User: The target is a GST C-terminal domain-containing protein from Gammaproteobacteria.

Target sequence: MQPKGHKALAIMEQALGQHDYLVGNELTLADISLYAYTHVADEGGFDLNLYPNIQAWCQRIQNYPAYRSMVV

Starting minibinder sequence: PIVFTAEELRREFGDDVEFVVEVGADGVLRIRQRPVDVPVEVEFEIQADGLSIYAGRHRMRFPIRLRREDVLELLRLHAEAARELFLPNQ

Predicted complex (target, then binder):
Amino acid sequence: MQPKGHKALAIMEQALGQHDYLVGNELTLADISLYAYTHVADEGGFDLNLYPNIQAWCQRIQNYPAYRSMVV
Amino acid sequence: PIVFTAEELRREFGDDVEFVVEVGADGVLRIRQRPVDVPVEVEFEIQADGLSIYAGRHRMRFPIRLRREDVLELLRLHAEAARELFLPNQ
Repeated sequence: MQPKGHKALAIMEQALGQHDYLVGNELTLADISLYAYTHVADEGGFDLNLYPNIQAWCQRIQNYPAYRSMVV
Repeated sequence: PIVFTAEELRREFGDDVEFVVEVGADGVLRIRQRPVDVPVEVEFEIQADGLSIYAGRHRMRFPIRLRREDVLELLRLHAEAARELFLPNQ
């Protein structure tokens, strides 16, 4: 039985197959809110390698102008 | 400057989310958010020119300006995402 997180990731994956961001083709608060949890979802045992559109979305956010991240 | 009280957030979110709200002398609004039964806590730092998010070992900085209503929407969306990702499907 898959945990609930795999269903949510599958829904995200499908949406990101149709547009660059979760709601459409512009970054919104929906993307920002979920993007933070993708880092801890992976640490929580979810394999993001199964979700190529989510991976591409993460790259788009990482390349967003003046966005910065670090491991602390 | 954007400010909240714990009572305002309790009114908006009920008992389903735990909050700690701090505003430093530097004017930075810090909100730690933990939805009930979710094993992850996130801290938001909200400044005039940016939003930082701490989750696990990661710090993410977005170069965005948030209005007060944007902060409330961010907190709501984030709590819903936490429930969808980390709580069992029942």

Advisor: Every structure and binding outcome discussed here is computationally predicted, not measured.

User: What happens when the binder changes Val42 to Arg and Arg61 to Phe?

Advisor: Predicted affinity increases, and this variant becomes the working design. On strand 3, Arg42 keeps valine's contact with target Tyr37 and adds a hydrogen bond to the backbone of target Ala36. On strand 5, Phe61 preserves the backbone pairing and packing with target Arg68 while removing a positive charge beside it. Either substitution could account for the gain.

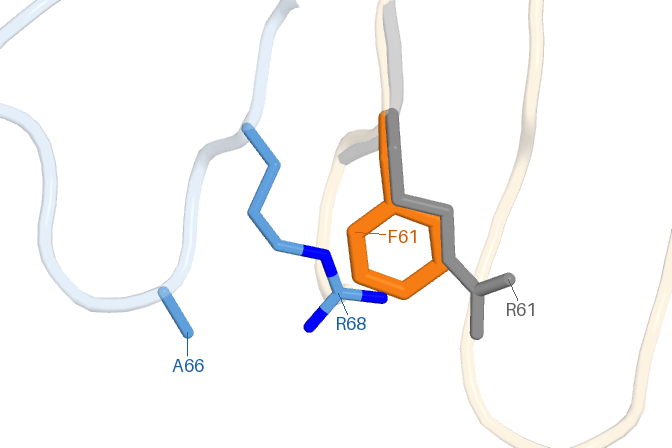
Binder Arg61 to Phe beside target Ala66 and Arg68, with the old side chain gray, the new one orange and target residues blue. In every panel, a dashed line is a polar contact in that particular model; a bond that most other predictions lack is treated as absent in the text.

User: What about His58 to Glu with Leu85 to Phe?

Advisor: Predicted affinity is essentially unchanged, so neither is kept. On strand 5, Glu58 hydrogen-bonds to target His39 and Ser69 just as histidine does. On helix 2, Phe85 still meets target Leu9 and Tyr37, trading Phe46 for Thr38.

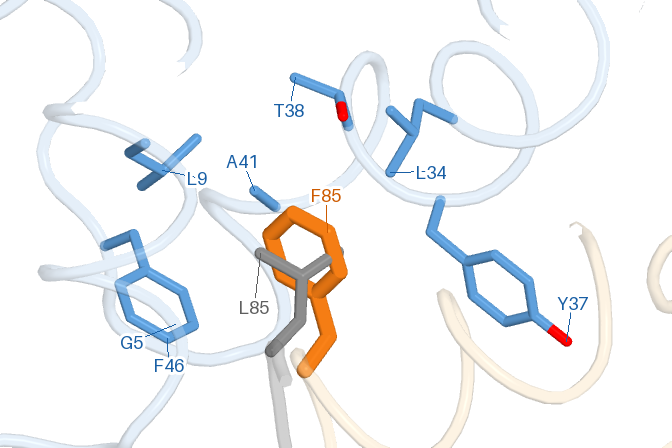
Binder Leu85 to Phe among target Leu9, Tyr37, Thr38 and Phe46.

User: And Leu77 to Tyr with Glu84 to Leu?

Advisor: This variant is expected to be a weaker binder and is dropped. On helix 2, Tyr77 reaches target Ala30 as well as Leu29, but Leu84 gives up a salt bridge to target Lys4 for only glancing contact. Binder His78 also loses its hydrogen bond to target Ser33. The two substitutions' effects cannot be separated.

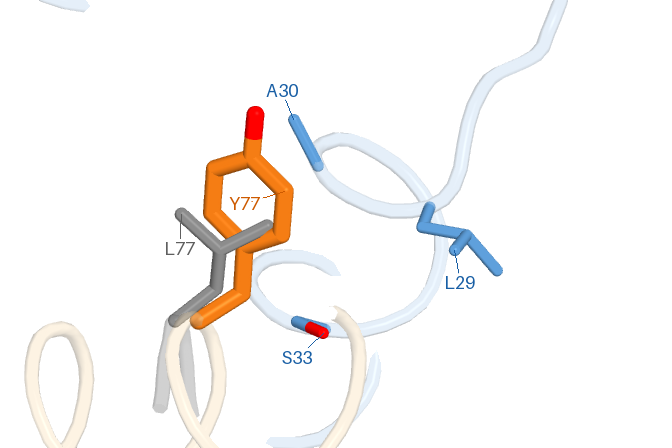
Binder Leu77 to Tyr near target Leu29, Ala30 and Ser33.

User: How do His58 to Leu and Met60 to Leu fare?

Advisor: Predicted affinity decreases, so the working design stands. Leu58's side chain cannot hydrogen-bond to target His39 and Ser69, a plausible cost. Further along strand 5, Leu60 retains target Tyr35, Ala36 and Tyr67 but exchanges His39 for Ser69.

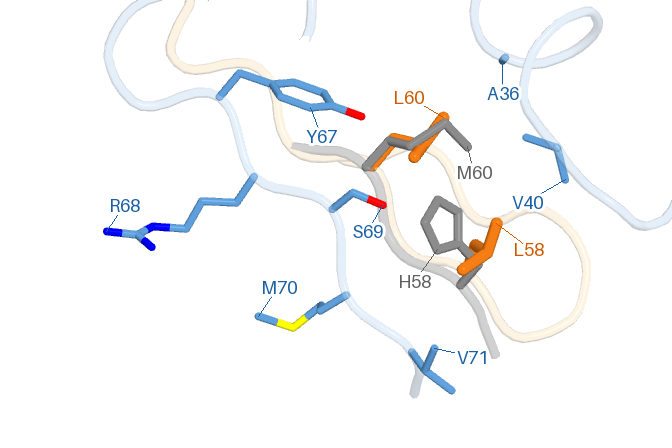
Binder His58 to Leu and Met60 to Leu near target Ala36, Val40, Tyr67 and Ser69.

User: What about Asp70 to Gln and Arg83 to Gln?

Advisor: A weaker binder is expected, and both are discarded. On helix 2, position 70 grazes target Leu29 either way, while position 83 loses a marginal contact with target Lys4. These contacts do little to explain the decline.

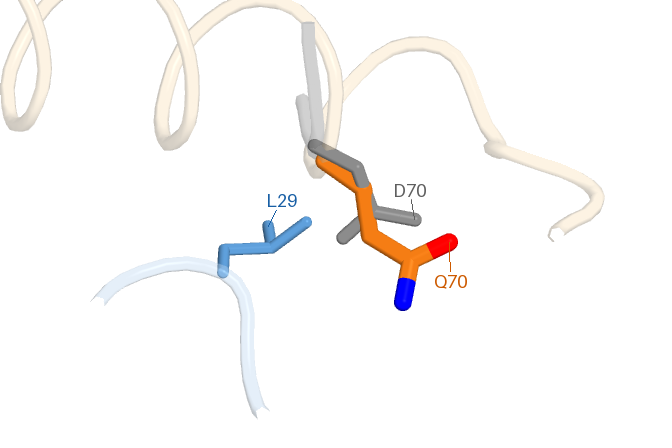
Binder Asp70 to Gln beside target Leu29.

User: What comes of Arg57 to Glu, Leu74 to Tyr and Leu87 to Ser?

Advisor: Predicted affinity decreases, and none is kept. On helix 2, Tyr74 extends leucine's contact with target Ser33 to Leu29 and Ala30 and hydrogen-bonds to Ser33. However, the binder shifts, perhaps to accommodate the ring, and its Arg42 loses the bond to target Ala36. In the loops, Glu57 leaves target Val71, and Ser87 has no lasting contact.

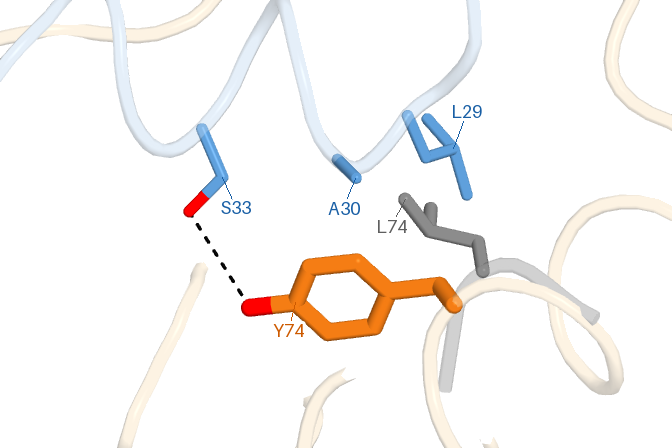
Binder Leu74 to Tyr near target Leu29, Ala30 and Ser33, with the old binder overlaid on the new pose.

User: And Ala81 to Val with Ala82 to Ser?

Advisor: This variant is expected to be a much weaker binder, so the alanines stay. Both helix 2 positions still touch target Tyr37, but binder Arg42 loses its bond to target Ala36. Larger side chains may crowd this face, and both replacements favor a helix less than alanine does.

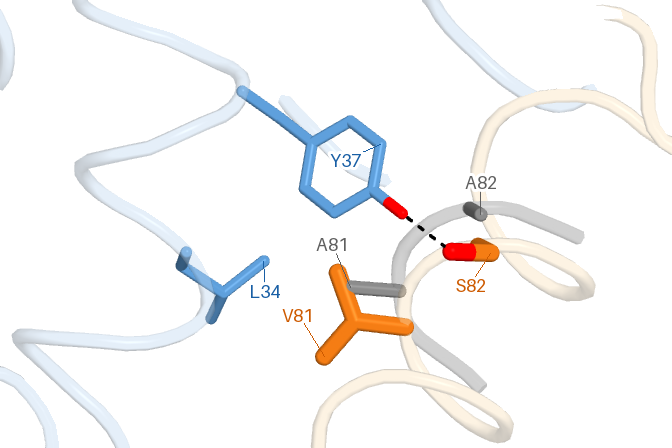
Binder Ala81 to Val and Ala82 to Ser beside target Leu34 and Tyr37.

User: What about Phe62 to Ile with Asn89 to Trp?

Advisor: Predicted affinity decreases sharply, and the pair is dropped. In the working design, Phe62 on strand 5 rests against target Ile32, Tyr35 and Tyr67, and loop residue Asn89 touches target Lys4. The variant cannot be placed reliably on the target, so lost aromatic packing is only a possible cause.

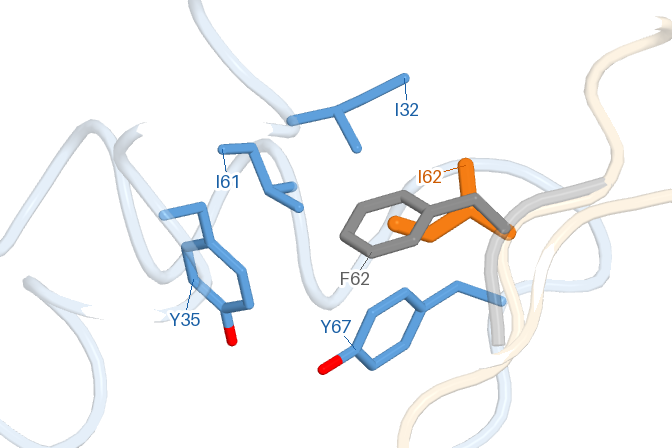
Binder Phe62 to Ile with target Ile32, Tyr35, Ile61 and Tyr67.

User: How about Leu66 to Phe and Leu77 to Glu?

Advisor: A far weaker binder is expected, so both leucines remain. Loop residue Phe66 makes fuller contact with target Leu29, but Glu77 abandons that residue and merely brushes target Ala30 and Ser33. A carboxylate probably suits this nonpolar patch poorly, though Phe66 may contribute.

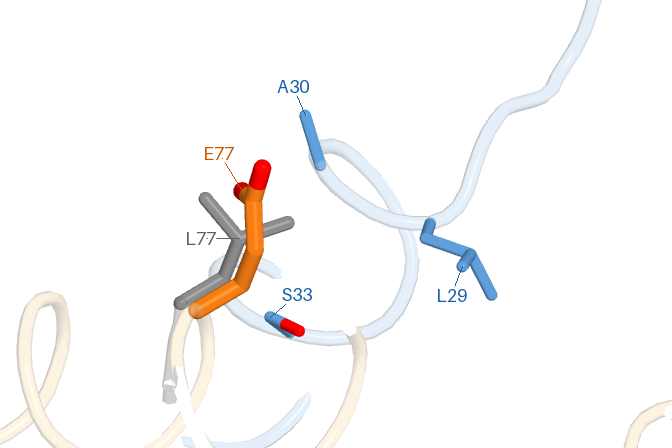
Binder Leu77 to Glu near target Leu29, Ala30 and Ser33.

User: What do His58 to Glu, His78 to Asp and Leu85 to Phe do together?

Advisor: Predicted affinity increases, and all three enter the working design. Glu58 maintains the bonds to target His39 and Ser69, and Phe85 adds target Thr38 to Leu9, Tyr37 and Phe46. On helix 2, Asp78 keeps the hydrogen bond to target Tyr37 but loses the one to Ser33. Since the other two substitutions were neutral as a pair, Asp78 makes the difference in this combination, possibly because a carboxylate accepts tyrosine's hydrogen bond better.

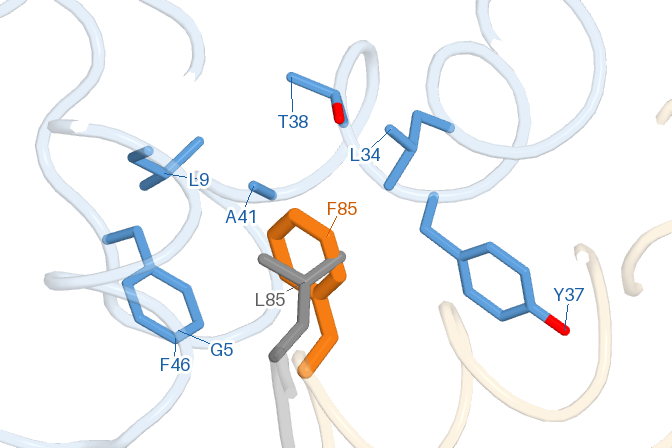
Binder Leu85 to Phe with target Leu9, Tyr37, Thr38 and Phe46.

User: And Arg57 to Trp, Asp70 to Ser and Phe85 to Val?

Advisor: Predicted affinity decreases greatly, and none is adopted. No dependable complex emerges, leaving the new contacts unknown. Valine may be too small to span target Leu9, Tyr37, Thr38 and Phe46 as phenylalanine does, but replacing Arg57, which bonds to the backbone of target Val72, or the peripheral Asp70 could also matter.

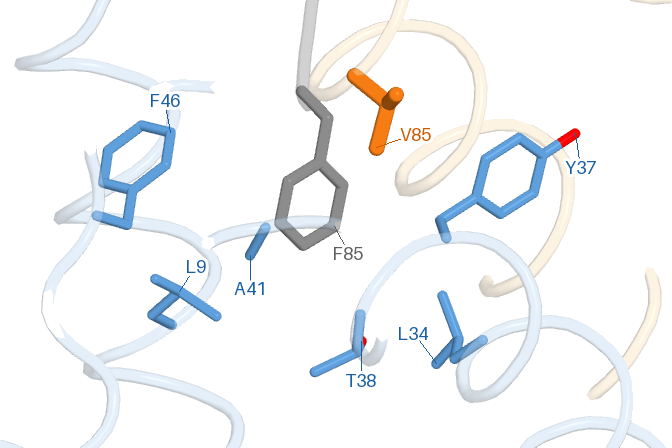
Binder Phe85 to Val with target Leu9, Tyr37, Thr38 and Phe46.

User: What about Pro63 to Met with Phe85 to Ile?

Advisor: This variant is expected to be a much weaker binder and is set aside. Its placement is also uncertain. It removes both the ring at position 85 and a rigid loop proline lying against target Tyr64 and Ala66, and either loss could be responsible.

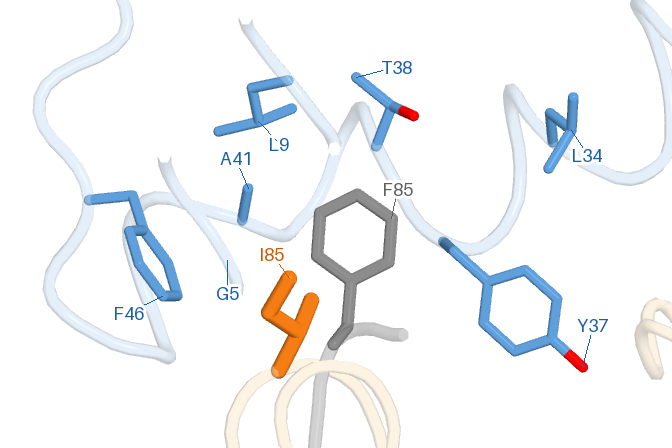
Binder Phe85 to Ile with target Leu9, Tyr37, Thr38 and Phe46.

User: How do Glu58 to Leu and Ala82 to Val fare?

Advisor: Predicted affinity decreases steeply, so neither is kept. Leu58 still touches target His39 but forfeits the hydrogen bonds to it and Ser69. Val82 remains against target Tyr37, while binder Phe85 loses target Thr38. Missing polar bonds and crowding may both contribute.

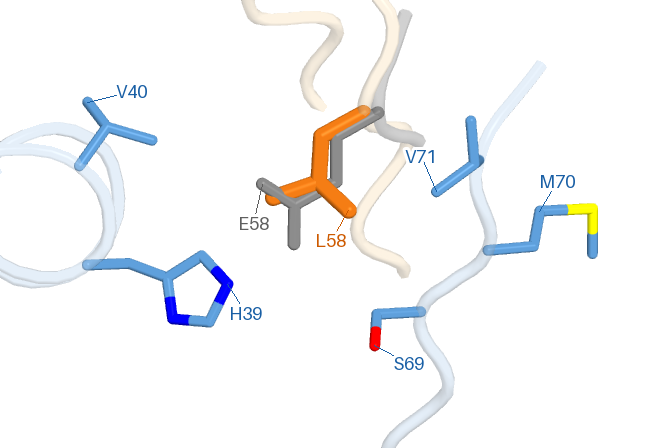
Binder Glu58 to Leu near target His39, Val40 and Ser69.

User: And Glu58 to Val with Asp70 to Asn?

Advisor: A weaker binder is expected, leaving the working design unchanged. Asn70 skims target Leu29 as aspartate does, whereas Val58 loses both hydrogen bonds to target His39 and Ser69. This again suggests that position 58 needs a polar side chain.

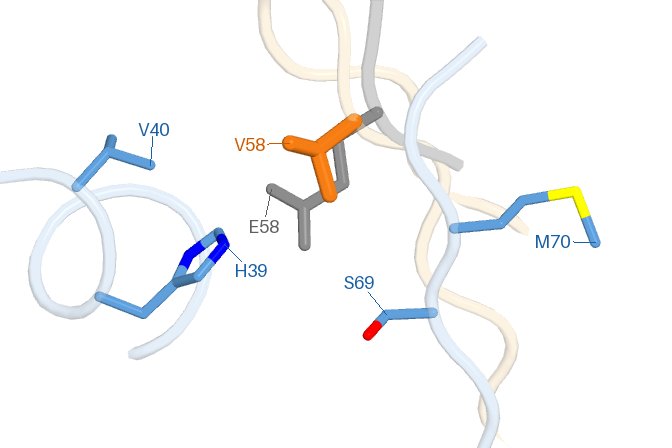
Binder Glu58 to Val near target His39, Val40 and Ser69.

User: What about Glu84 to Leu with Phe86 to His?

Advisor: This variant is expected to be a stronger binder and becomes the working design. Like the glutamate, Leu84 touches target Lys4 and Ala8 and shares a backbone hydrogen bond with Gly5. His86, also on helix 2, stays against target Tyr37, while binder Phe85 trades target Thr38 for Ala41. Such similar contacts leave the gain largely unexplained, although Glu84 has no salt bridge to lose here, unlike in the earlier Leu84 variant.

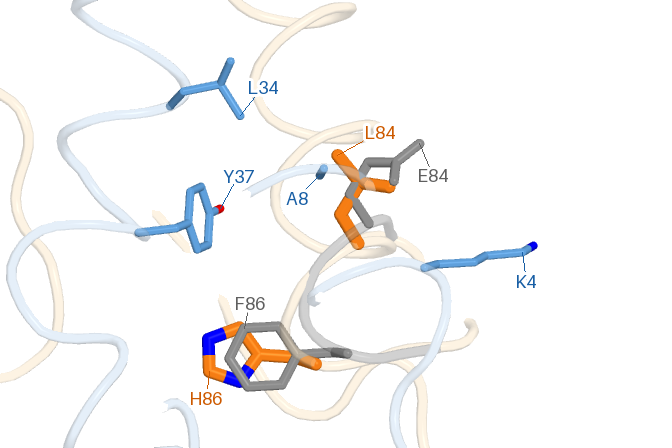
Binder Glu84 to Leu and Phe86 to His near target Lys4, Ala8, Leu34 and Tyr37.

User: How about Phe61 to Tyr and Phe62 to Trp?

Advisor: Predicted affinity holds about level, so the phenylalanines stay. Trp62 adds target Leu27, Tyr35 and Ile61 to Ile32 and Tyr67, but Tyr61 retains only its backbone bond to target Arg68. Binder Arg57, Pro63 and Ile64 also lose packing, perhaps offsetting the larger ring's reach.

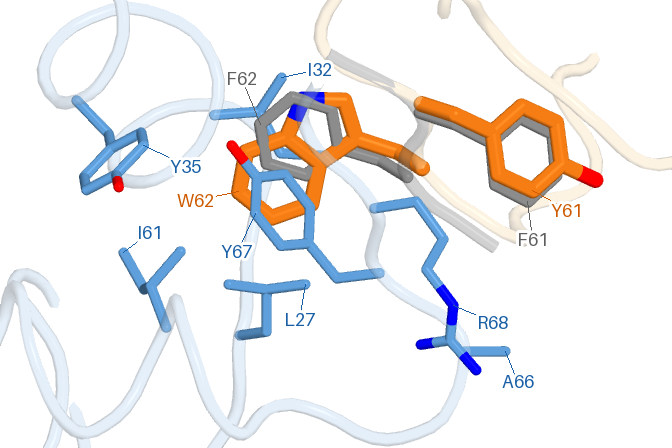
Binder Phe61 to Tyr and Phe62 to Trp near target Ile32, Tyr35, Tyr67 and Arg68.

User: And Gln47 to Arg with Leu87 to Gly?

Advisor: Predicted affinity is about the same, and neither is adopted. Position 47 on strand 3 has no stable target contact either way. Gly87 gains a backbone hydrogen bond to target Gln2, with no apparent benefit.

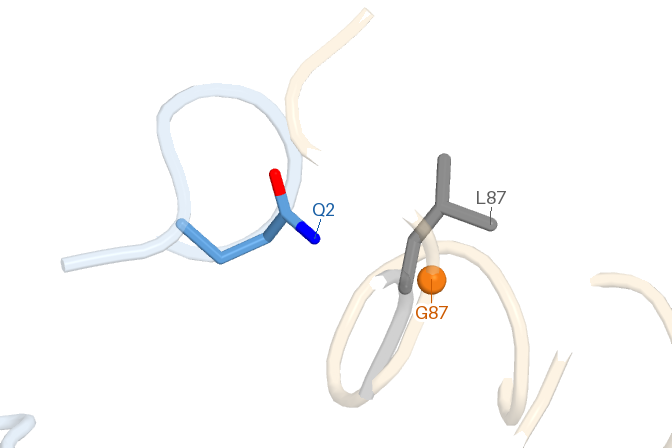
Binder Leu87 to Gly beside target Gln2.

User: Which design is best overall, and what does this target want from a binder?

Advisor: The best carries Val42 to Arg, His58 to Glu, Arg61 to Phe, His78 to Asp, Glu84 to Leu, Leu85 to Phe and Phe86 to His. It is expected to be a much stronger binder than the starting design.

Final sequence: PIVFTAEELRREFGDDVEFVVEVGADGVLRIRQRPVDVPVEREFEIQADGLSIYAGRERMFFPIRLRREDVLELLRLDAEAARLFHLPNQ

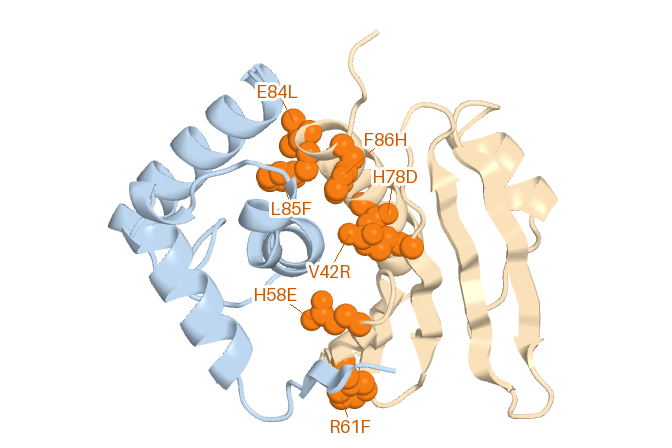
The final complex, with the target pale blue, the binder pale orange and side chains that differ from the start as orange spheres.

The predictions favor two binder surfaces. Strand 5 and its preceding loop pair through the backbones of positions 57, 59 and 61 with target Val72, Met70 and Arg68. Here they favor a hydrogen-bonding Glu or His at 58 for target His39 and Ser69, with Met60 and an aromatic residue at 62 against target Tyr67.

Helix 2, helped by Arg42, surrounds target Tyr37. The favored pattern is Asp at 78, small alanines at 81 and 82, Leu84 together with His86, and Phe or Leu at 85, with Leu77 covering target Leu29.

The predictions argue against nonpolar residues at 58, Tyr at 74, Tyr or Glu at 77, larger residues at 81 and 82, and beta-branched side chains at 62 or 85. Each of these cautions is an inference from variants carrying several substitutions.